Recognition of MoaD by a helical minibinder

The target was the bacterial molybdenum cofactor biosynthesis protein MoaD: MPTFRIPTPLRPYSGGNSQVQVSGDTVGDALDDLTGRYPELRQHLYDGHQLRNFVNIYLNQEDIRYGEGVATTVEEDDTLMIVPSIAGG

The starting design was a minibinder of 64 residues: PNAYLDSEDAYSPRILAIILRQGRLLRRKIRAGEGGSRFVREQAEFLRIFLQDVRLQLRAEAAQ

Predicted complex (target, then binder):
């Protein structure tokens, strides 16, 4: 199962876990699994049903925006990380 | 080497630099009077979460 790494200040919203194993075939599926189990974490990451514009995901330390975004395929041993992104504003 | 600094829990040097640069850019936006917009305020709140984590990592690295 791929693994989401949770930054320290967000860990109270993920049950205190520093890493959360997730399921799904894409980054979007993995996010849905993570935030479905941890609704308080979802409030920090999402604006409605879309990731906030200043929230980004790295897959194996690579920015998913250079791939297919949330449609990017994830594999069993992949690591996902939440990274802030100031793209505009 | 410190496993925390090189492990899944530590930010890589590239990601750490990205977060710190974003902090500087956001502070410049606020000083320029853009801090009143809802978008900038929400960016600032989210970024603050990561800056706290980065400061903890840098403090731990300096103690090595």
């Amino acid at each position: 199962m791929p693994t989401f790494r949770i930054p320290t200040p967000l860990r109270p919203y993920s049950g205190g876990n520093s890493q959360v194993q997730v399921s799904g075939d894409t980054v979007g599926d993995a996010l849905d699994d993570l935030t479905g189990r941890y609704p308080e974490l979802r409030q920090h990451l999402y604006d409605g049903h879309q990731l906030r514009n200043f929230v980004n995901i790295y897959l194996n330390q690579e920015d998913i925006r250079y791939g297919e975004g949330v449609a990017t395929t994830v594999e069993e041993d992949d690591t996902l990380m939440i990274v802030p992104s100031i793209a505009g504003g | 080497p410190n496993a925390y600094l090189d492990s899944e829990d530590a930010y890589s040097p590239r990601i750490l630099a990205i977060i710190l640069r974003q902090g500087r850019l956001l502070r410049r936006k606020i000083r320029a009077g853009e801090g009143g917009s809802r978008f900038v305020r929400e960016q600032a709140e989210f970024l603050r979460i990561f800056l706290q984590d980065v400061r903890l990592q840098l403090r731990a690295e300096a103690a090595q």

The site on MoaD was largely nonpolar, taking in Pro7, Pro9, Leu10, Leu45, Phe54, Val55, Tyr58 and the stretch from Met81 to Ile86, along with the charged Arg5, Arg11 and Arg52. The binder met it with two helices and an N-terminal loop, which ran beside the target strand bearing Arg5. Structures and changes in binding were all computed, not measured in the laboratory. Each round mutated the working design, meaning the best binder found up to that point.

In the first round the binder was altered by p.Asp9Asn and p.Ile19Glu, and its predicted grip was greatly loosened. Binder Asp9, in the loop, had made a backbone hydrogen bond to target Arg5 and a salt bridge with Arg11, while Ile19 of the first helix had rested on target Pro84. The variant could not be placed reliably. Losing the ion pair or bringing a carboxylate against proline could each have been responsible.

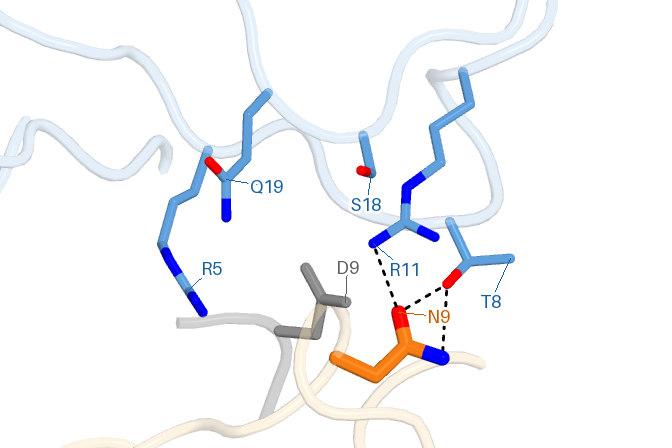
Binder p.Asp9Asn, with the old side chain gray, the new one orange, and target residues including Arg5 and Arg11 blue. Each close-up shows one of several predicted models, with close polar atoms joined by dashes; the description keeps to bonds found in a majority of the models.

Against the working design, p.Phe46Ile with p.Phe50Val was predicted to give a far poorer binder. Both rings projected from the binder's second helix, Phe46 onto target Leu45, Phe54, Val55 and Pro84, and Phe50 onto target Pro7, Ile82, Val83 and Pro84. No dependable arrangement emerged, suggesting that smaller branched side chains, although hydrophobic, could not fill the same space.

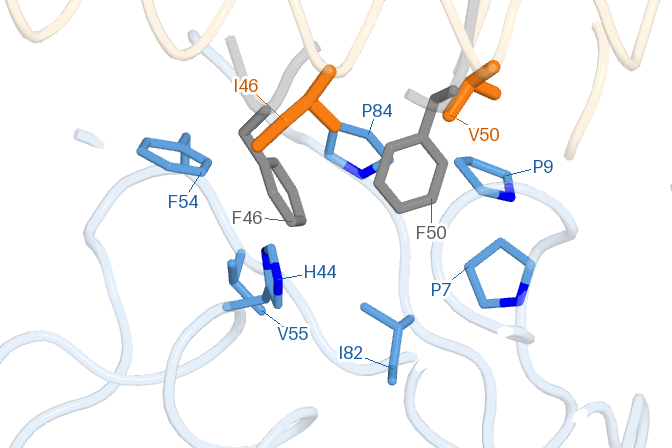
Binder p.Phe46Ile and p.Phe50Val with target Pro7, Phe54, Val55, Ile82 and Pro84.

The mutations p.Asp9Trp and p.Ser12Leu left the modelled hold on the target much looser. Tryptophan removed the loop charge that had paired with target Arg11, and leucine replaced a serine that only grazed target Gln61. The binding geometry became uncertain. Both variants lacking binder Asp9 had fared badly, but neither tested its loss alone.

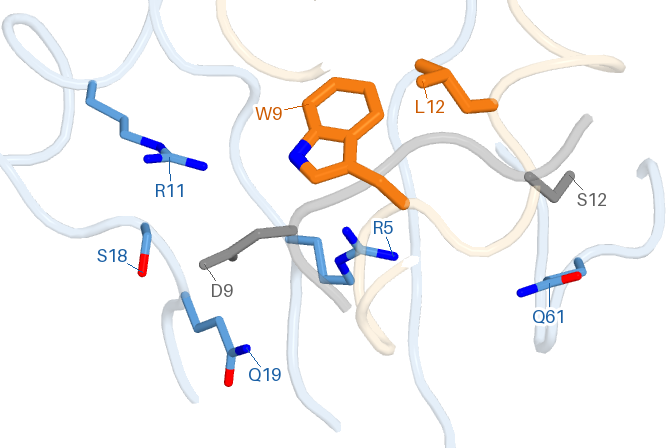
Binder p.Asp9Trp and p.Ser12Leu, laid onto the earlier pose, with target Arg5, Arg11 and Gln61.

When p.Asn2Pro was applied, binding was expected to persist about unchanged. Neither residue at this position near the binder's N terminus engaged the target consistently, which probably explained the tolerance. The mutation was not kept.

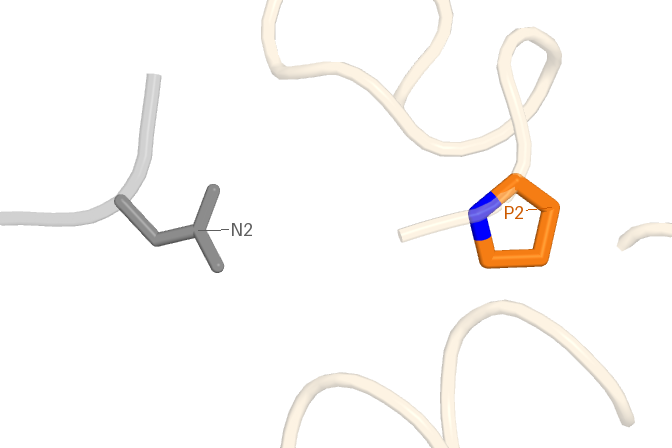
Binder p.Asn2Pro, with the old binder laid onto the new pose and no target residue close enough to draw.

Following p.Lys29Thr and p.Phe46Arg, the complex was predicted to be far less stable. Lys29, on the binder's first helix, had merely brushed target Ile86, whereas binder Phe46 had sat among nonpolar side chains. The cost of burying a charge there seemed the likelier cause, although the variant had no trustworthy pose to inspect.

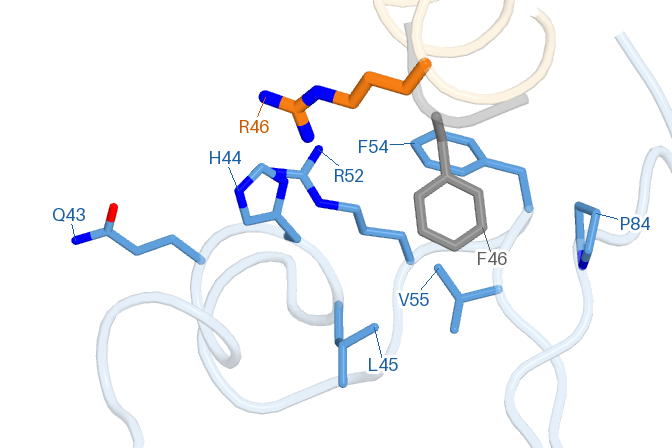
Binder p.Phe46Arg, laid onto the earlier pose, with target Leu45, Phe54, Val55 and Pro84.

The binder was next altered by p.Ala10Leu, and its computed grip stayed much as it was. The loop alanine's backbone hydrogen bond to target Arg5 gave way to a glancing contact, and binder Tyr11 came off target Met81. These interactions appeared dispensable, but leucine offered no advantage and was set aside.

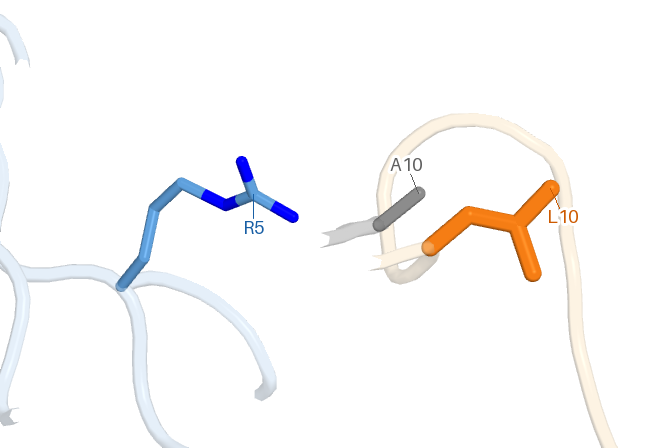
Binder p.Ala10Leu beside target Arg5.

Relative to the working design, p.Phe39Glu with p.Phe50Pro was predicted to make a much weaker binder. Binder Phe39 had lain against target Asn53 and Phe54, and binder Phe50 had spanned target Pro7 and the strand around Ile82. The new contacts could not be established. Besides removing an aromatic ring, proline may have distorted the second helix, since it lacks a backbone amide hydrogen.

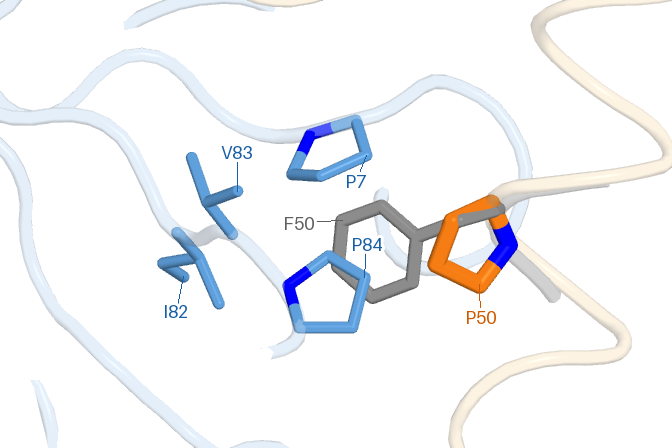
Binder p.Phe50Pro with target Pro7, Ile82, Val83 and Pro84.

The pair p.Glu8Gln and p.Asp53Glu left the predicted hold roughly as it was. Binder position 8 lost its backbone hydrogen bond to target Arg5. On the second helix, the longer Glu53 preserved the hydrogen bond to target Thr8 and added packing against Thr8 and Pro9. The effects may have cancelled or both been small, and neither mutation was retained.

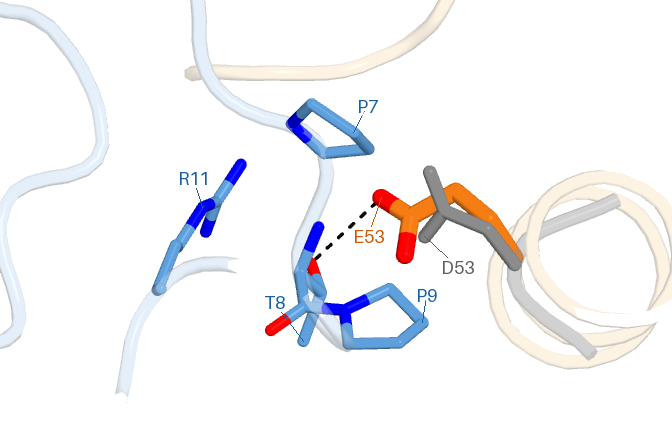
Binder p.Asp53Glu with target Pro7, Thr8, Pro9 and Arg11.

When p.Ile19Trp and p.Leu26Trp were applied, binding was expected to weaken. On the binder's first helix, Ile19 had covered target Pro84, and Leu26 had just reached target Ile86. The bulky indoles perhaps crowded this face of the helix, but the variant's placement was too uncertain to tell.

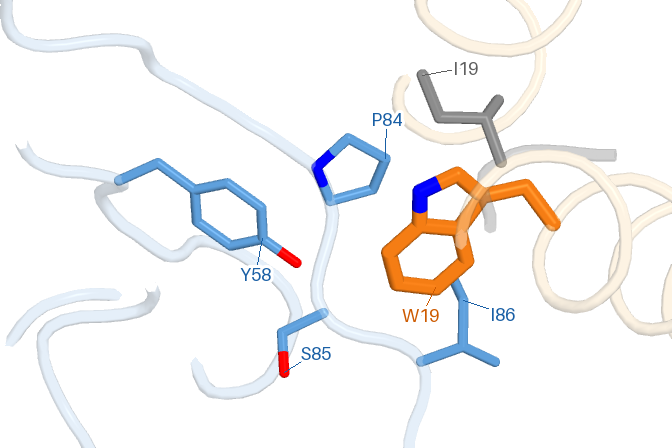
Binder p.Ile19Trp with target Tyr58, Pro84, Ser85 and Ile86.

Following p.Gln22Asn, the modelled complex was about equally stable. Gln22, on the binder's first helix, had hydrogen-bonded to the backbone of target Pro84 and leaned on Ser85 and Ile86. The shorter amide kept only the packing against Ile86, implying that the hydrogen bond contributed little net stability. Glutamine stayed in the working design.

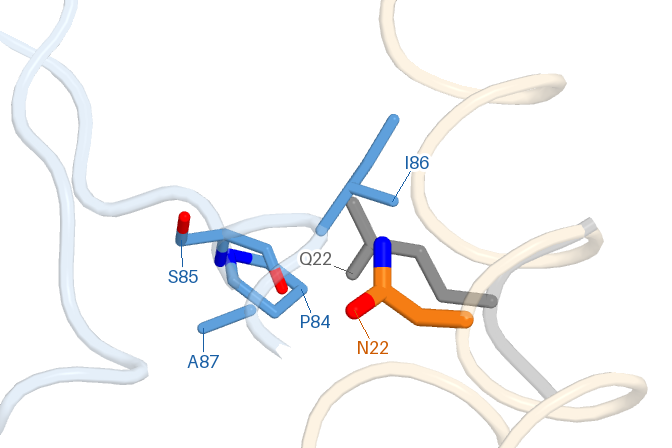
Binder p.Gln22Asn with target Pro84, Ser85, Ile86 and Ala87.

The binder was then altered by p.Gln22Val and p.Phe46Glu, which sharply loosened its predicted grip. No well-defined complex resulted. Valine could not reproduce the glutamine's hydrogen bond to target Pro84, but that bond had just appeared expendable. Suspicion therefore fell more on glutamate, a poor partner for target Leu45, Phe54 and Val55.

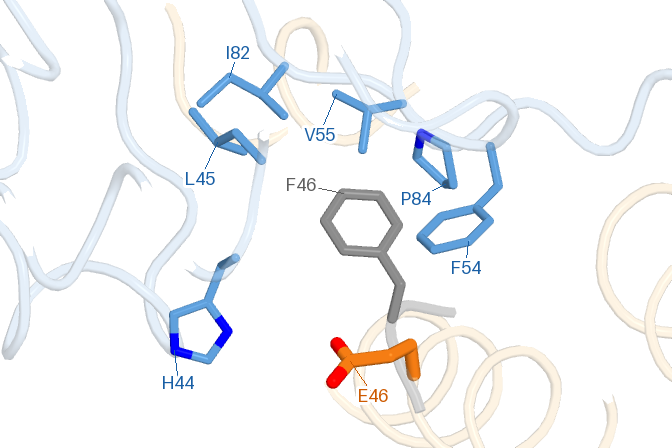
Binder p.Phe46Glu, laid onto the earlier pose, with target Leu45, Phe54, Val55 and Pro84.

Against the working design, p.Glu42Asp was predicted to leave an essentially unchanged binder. The shorter acid on the second helix still touched target Phe54 but lost the salt bridge with target Arg52. Elsewhere, binder Arg14 paired with target Glu62, possibly in compensation. The mutation was not carried forward.

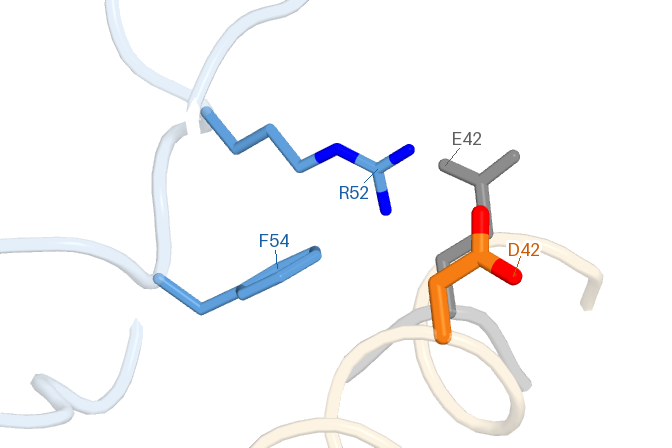
Binder p.Glu42Asp with target Arg52 and Phe54.

The mutations p.Ser7Gln and p.Phe46Ser left the computed hold looser. Binder Ser7 had made a backbone hydrogen bond to target Arg5, and a small polar residue at binder position 46 presumably left the patch around target Phe54 uncovered. With no reliable pose, contacts could not explain why the loss was milder than in earlier rounds that replaced Phe46.

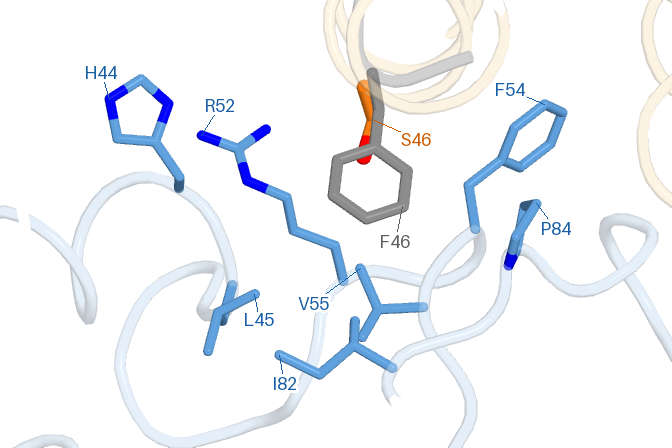
Binder p.Phe46Ser with target Leu45, Phe54, Val55 and Pro84.

When p.Gln52Val was applied, binding was expected to strengthen greatly, and the variant became the working design. Gln52, on the binder's second helix, had only skimmed target Pro9, whereas valine packed against it. A compact hydrocarbon plausibly suited the proline ring better than a flexible amide. Elsewhere, binder Leu47 reached target Ile86, binder Phe50 left target Val83, and binder Arg14 formed a salt bridge with target Glu62, a pairing seen earlier without net benefit.

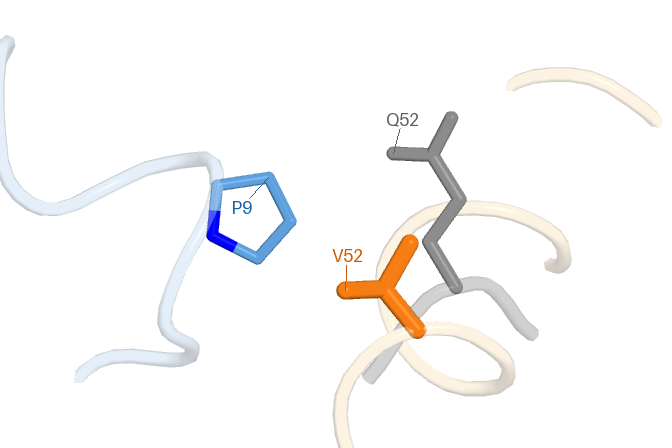
Binder p.Gln52Val beside target Pro9.

Following p.Leu47Val and p.Phe50Tyr, the complex was predicted to be far less stable than that of the new working design. Binder Leu47 had covered target Pro84 and Ile86, but valine scarcely reached Pro84. Tyrosine kept the phenylalanine's contacts, added target Val83 and hydrogen-bonded to the backbone of Ile82. Meanwhile binder Arg14 and Gln43 parted from target Glu62 and Ile86, respectively. Lost packing or the cost of burying a hydroxyl may have outweighed the new bond.

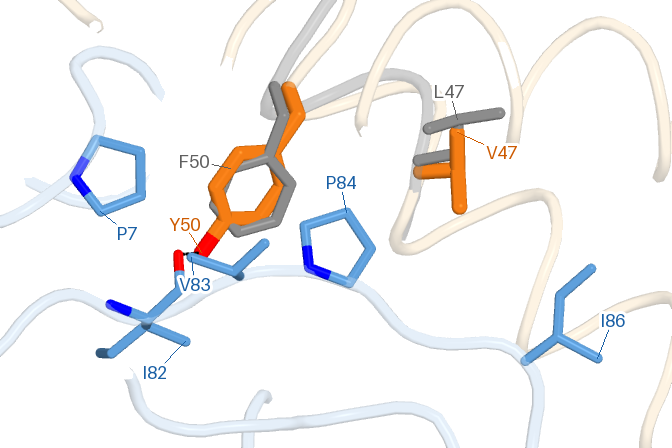
Binder p.Leu47Val and p.Phe50Tyr with target Pro7, Ile82, Val83, Pro84 and Ile86.

The binder was altered by p.Asp6Pro and p.Phe39Val, and its predicted grip was tightened. Both mutations joined Val52 in the working design. Binder position 6 had no lasting target contact before or after, and valine at 39 gave up the packing against target Asn53 and Phe54, so the contacts did not explain the gain. Proline might have stiffened the loop, but neither mutation was tested alone.

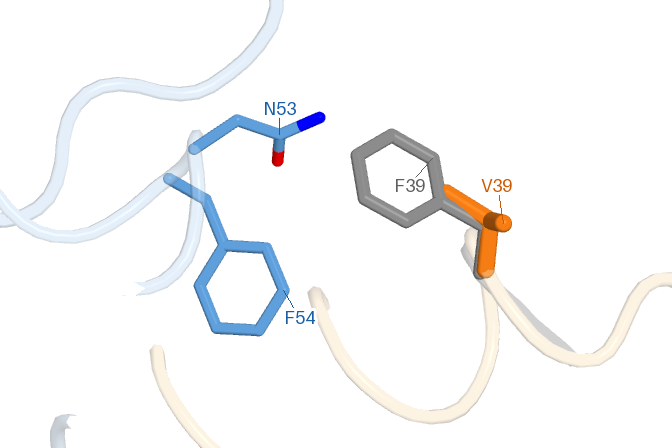
Binder p.Phe39Val with target Asn53 and Phe54.

Against this working design, p.Phe46Val was predicted to give a far poorer binder. Valine retained target Phe54 but no longer reached Leu45, Val55 or Pro84. Binder Glu42 also lost its salt bridge with target Arg52, although binder Phe50 regained target Val83. This round isolated position 46 and supported the inference that it needed size as well as hydrophobicity.

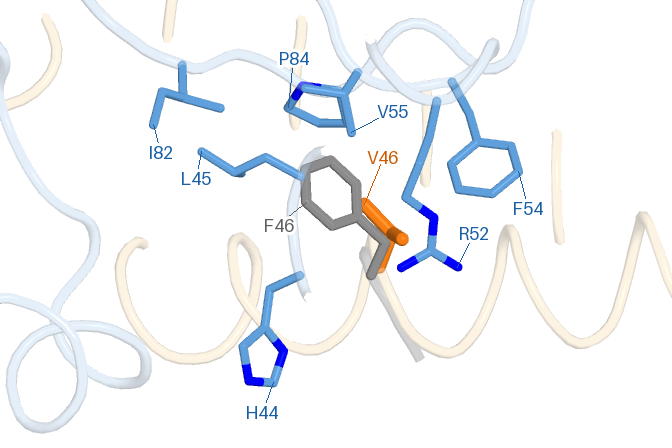
Binder p.Phe46Val with target Leu45, Arg52, Phe54, Val55 and Pro84.

The pair p.Gln22Trp and p.Leu25Trp left the modelled hold much looser. In the working design, binder Gln22 lay along target Pro84, Ser85 and Ile86 and hydrogen-bonded to the Ile86 backbone. Tryptophan lost that bond but extended the packing to target Phe54. Binder Trp25 settled on target Ile86, where leucine had only grazed Ile86 and Ala87, and binder Ile15 gained target Gln61 and Val83. The added contacts did not account for the loss, though the large rings may have strained the fit of the first helix.

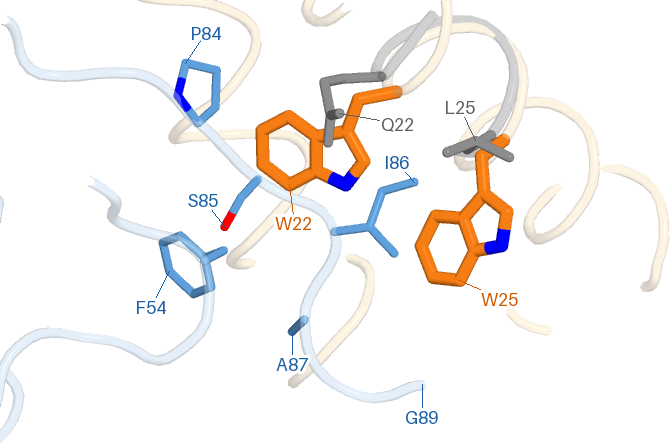
Binder p.Gln22Trp and p.Leu25Trp with target Phe54, Pro84, Ser85, Ile86 and Ala87.

The best design overall carried p.Asp6Pro, p.Phe39Val and p.Gln52Val, had a confidently modelled interface, and was predicted to bind far better than the starting design: PNAYLPSEDAYSPRILAIILRQGRLLRRKIRAGEGGSRVVREQAEFLRIFLVDVRLQLRAEAAQ

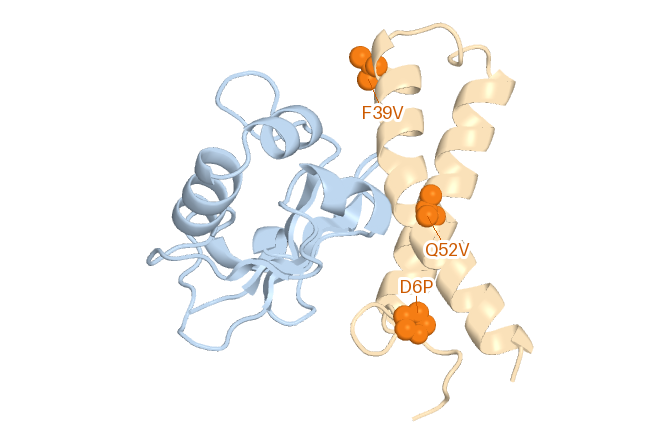
The whole final complex, with the target pale blue, the binder pale orange, and side chains that differ from the start as orange spheres.

The predictions favored a binder whose second helix covered the nonpolar face of MoaD. The clearest preferences were for phenylalanine at binder position 46, against target Leu45, Phe54, Val55 and Pro84, and for a compact hydrophobe, valine, at binder position 52, against target Pro9. Paired mutations also supported keeping binder Phe50, Leu47 and Ile19 around target Pro84, and the acidic binder Asp9 opposite target Arg11. Binder Pro6 and Val39 were favored as a pair.

At binder positions 22, 42 and 53, the predictions tolerated a polar side chain of the same kind but different length. They disfavored small or charged residues at 46, and combinations that shrank or added polarity to the hydrophobic face, removed Asp9, or loaded the first helix with tryptophans. An extra hydrogen bond or broader contact did not by itself ensure better predicted binding.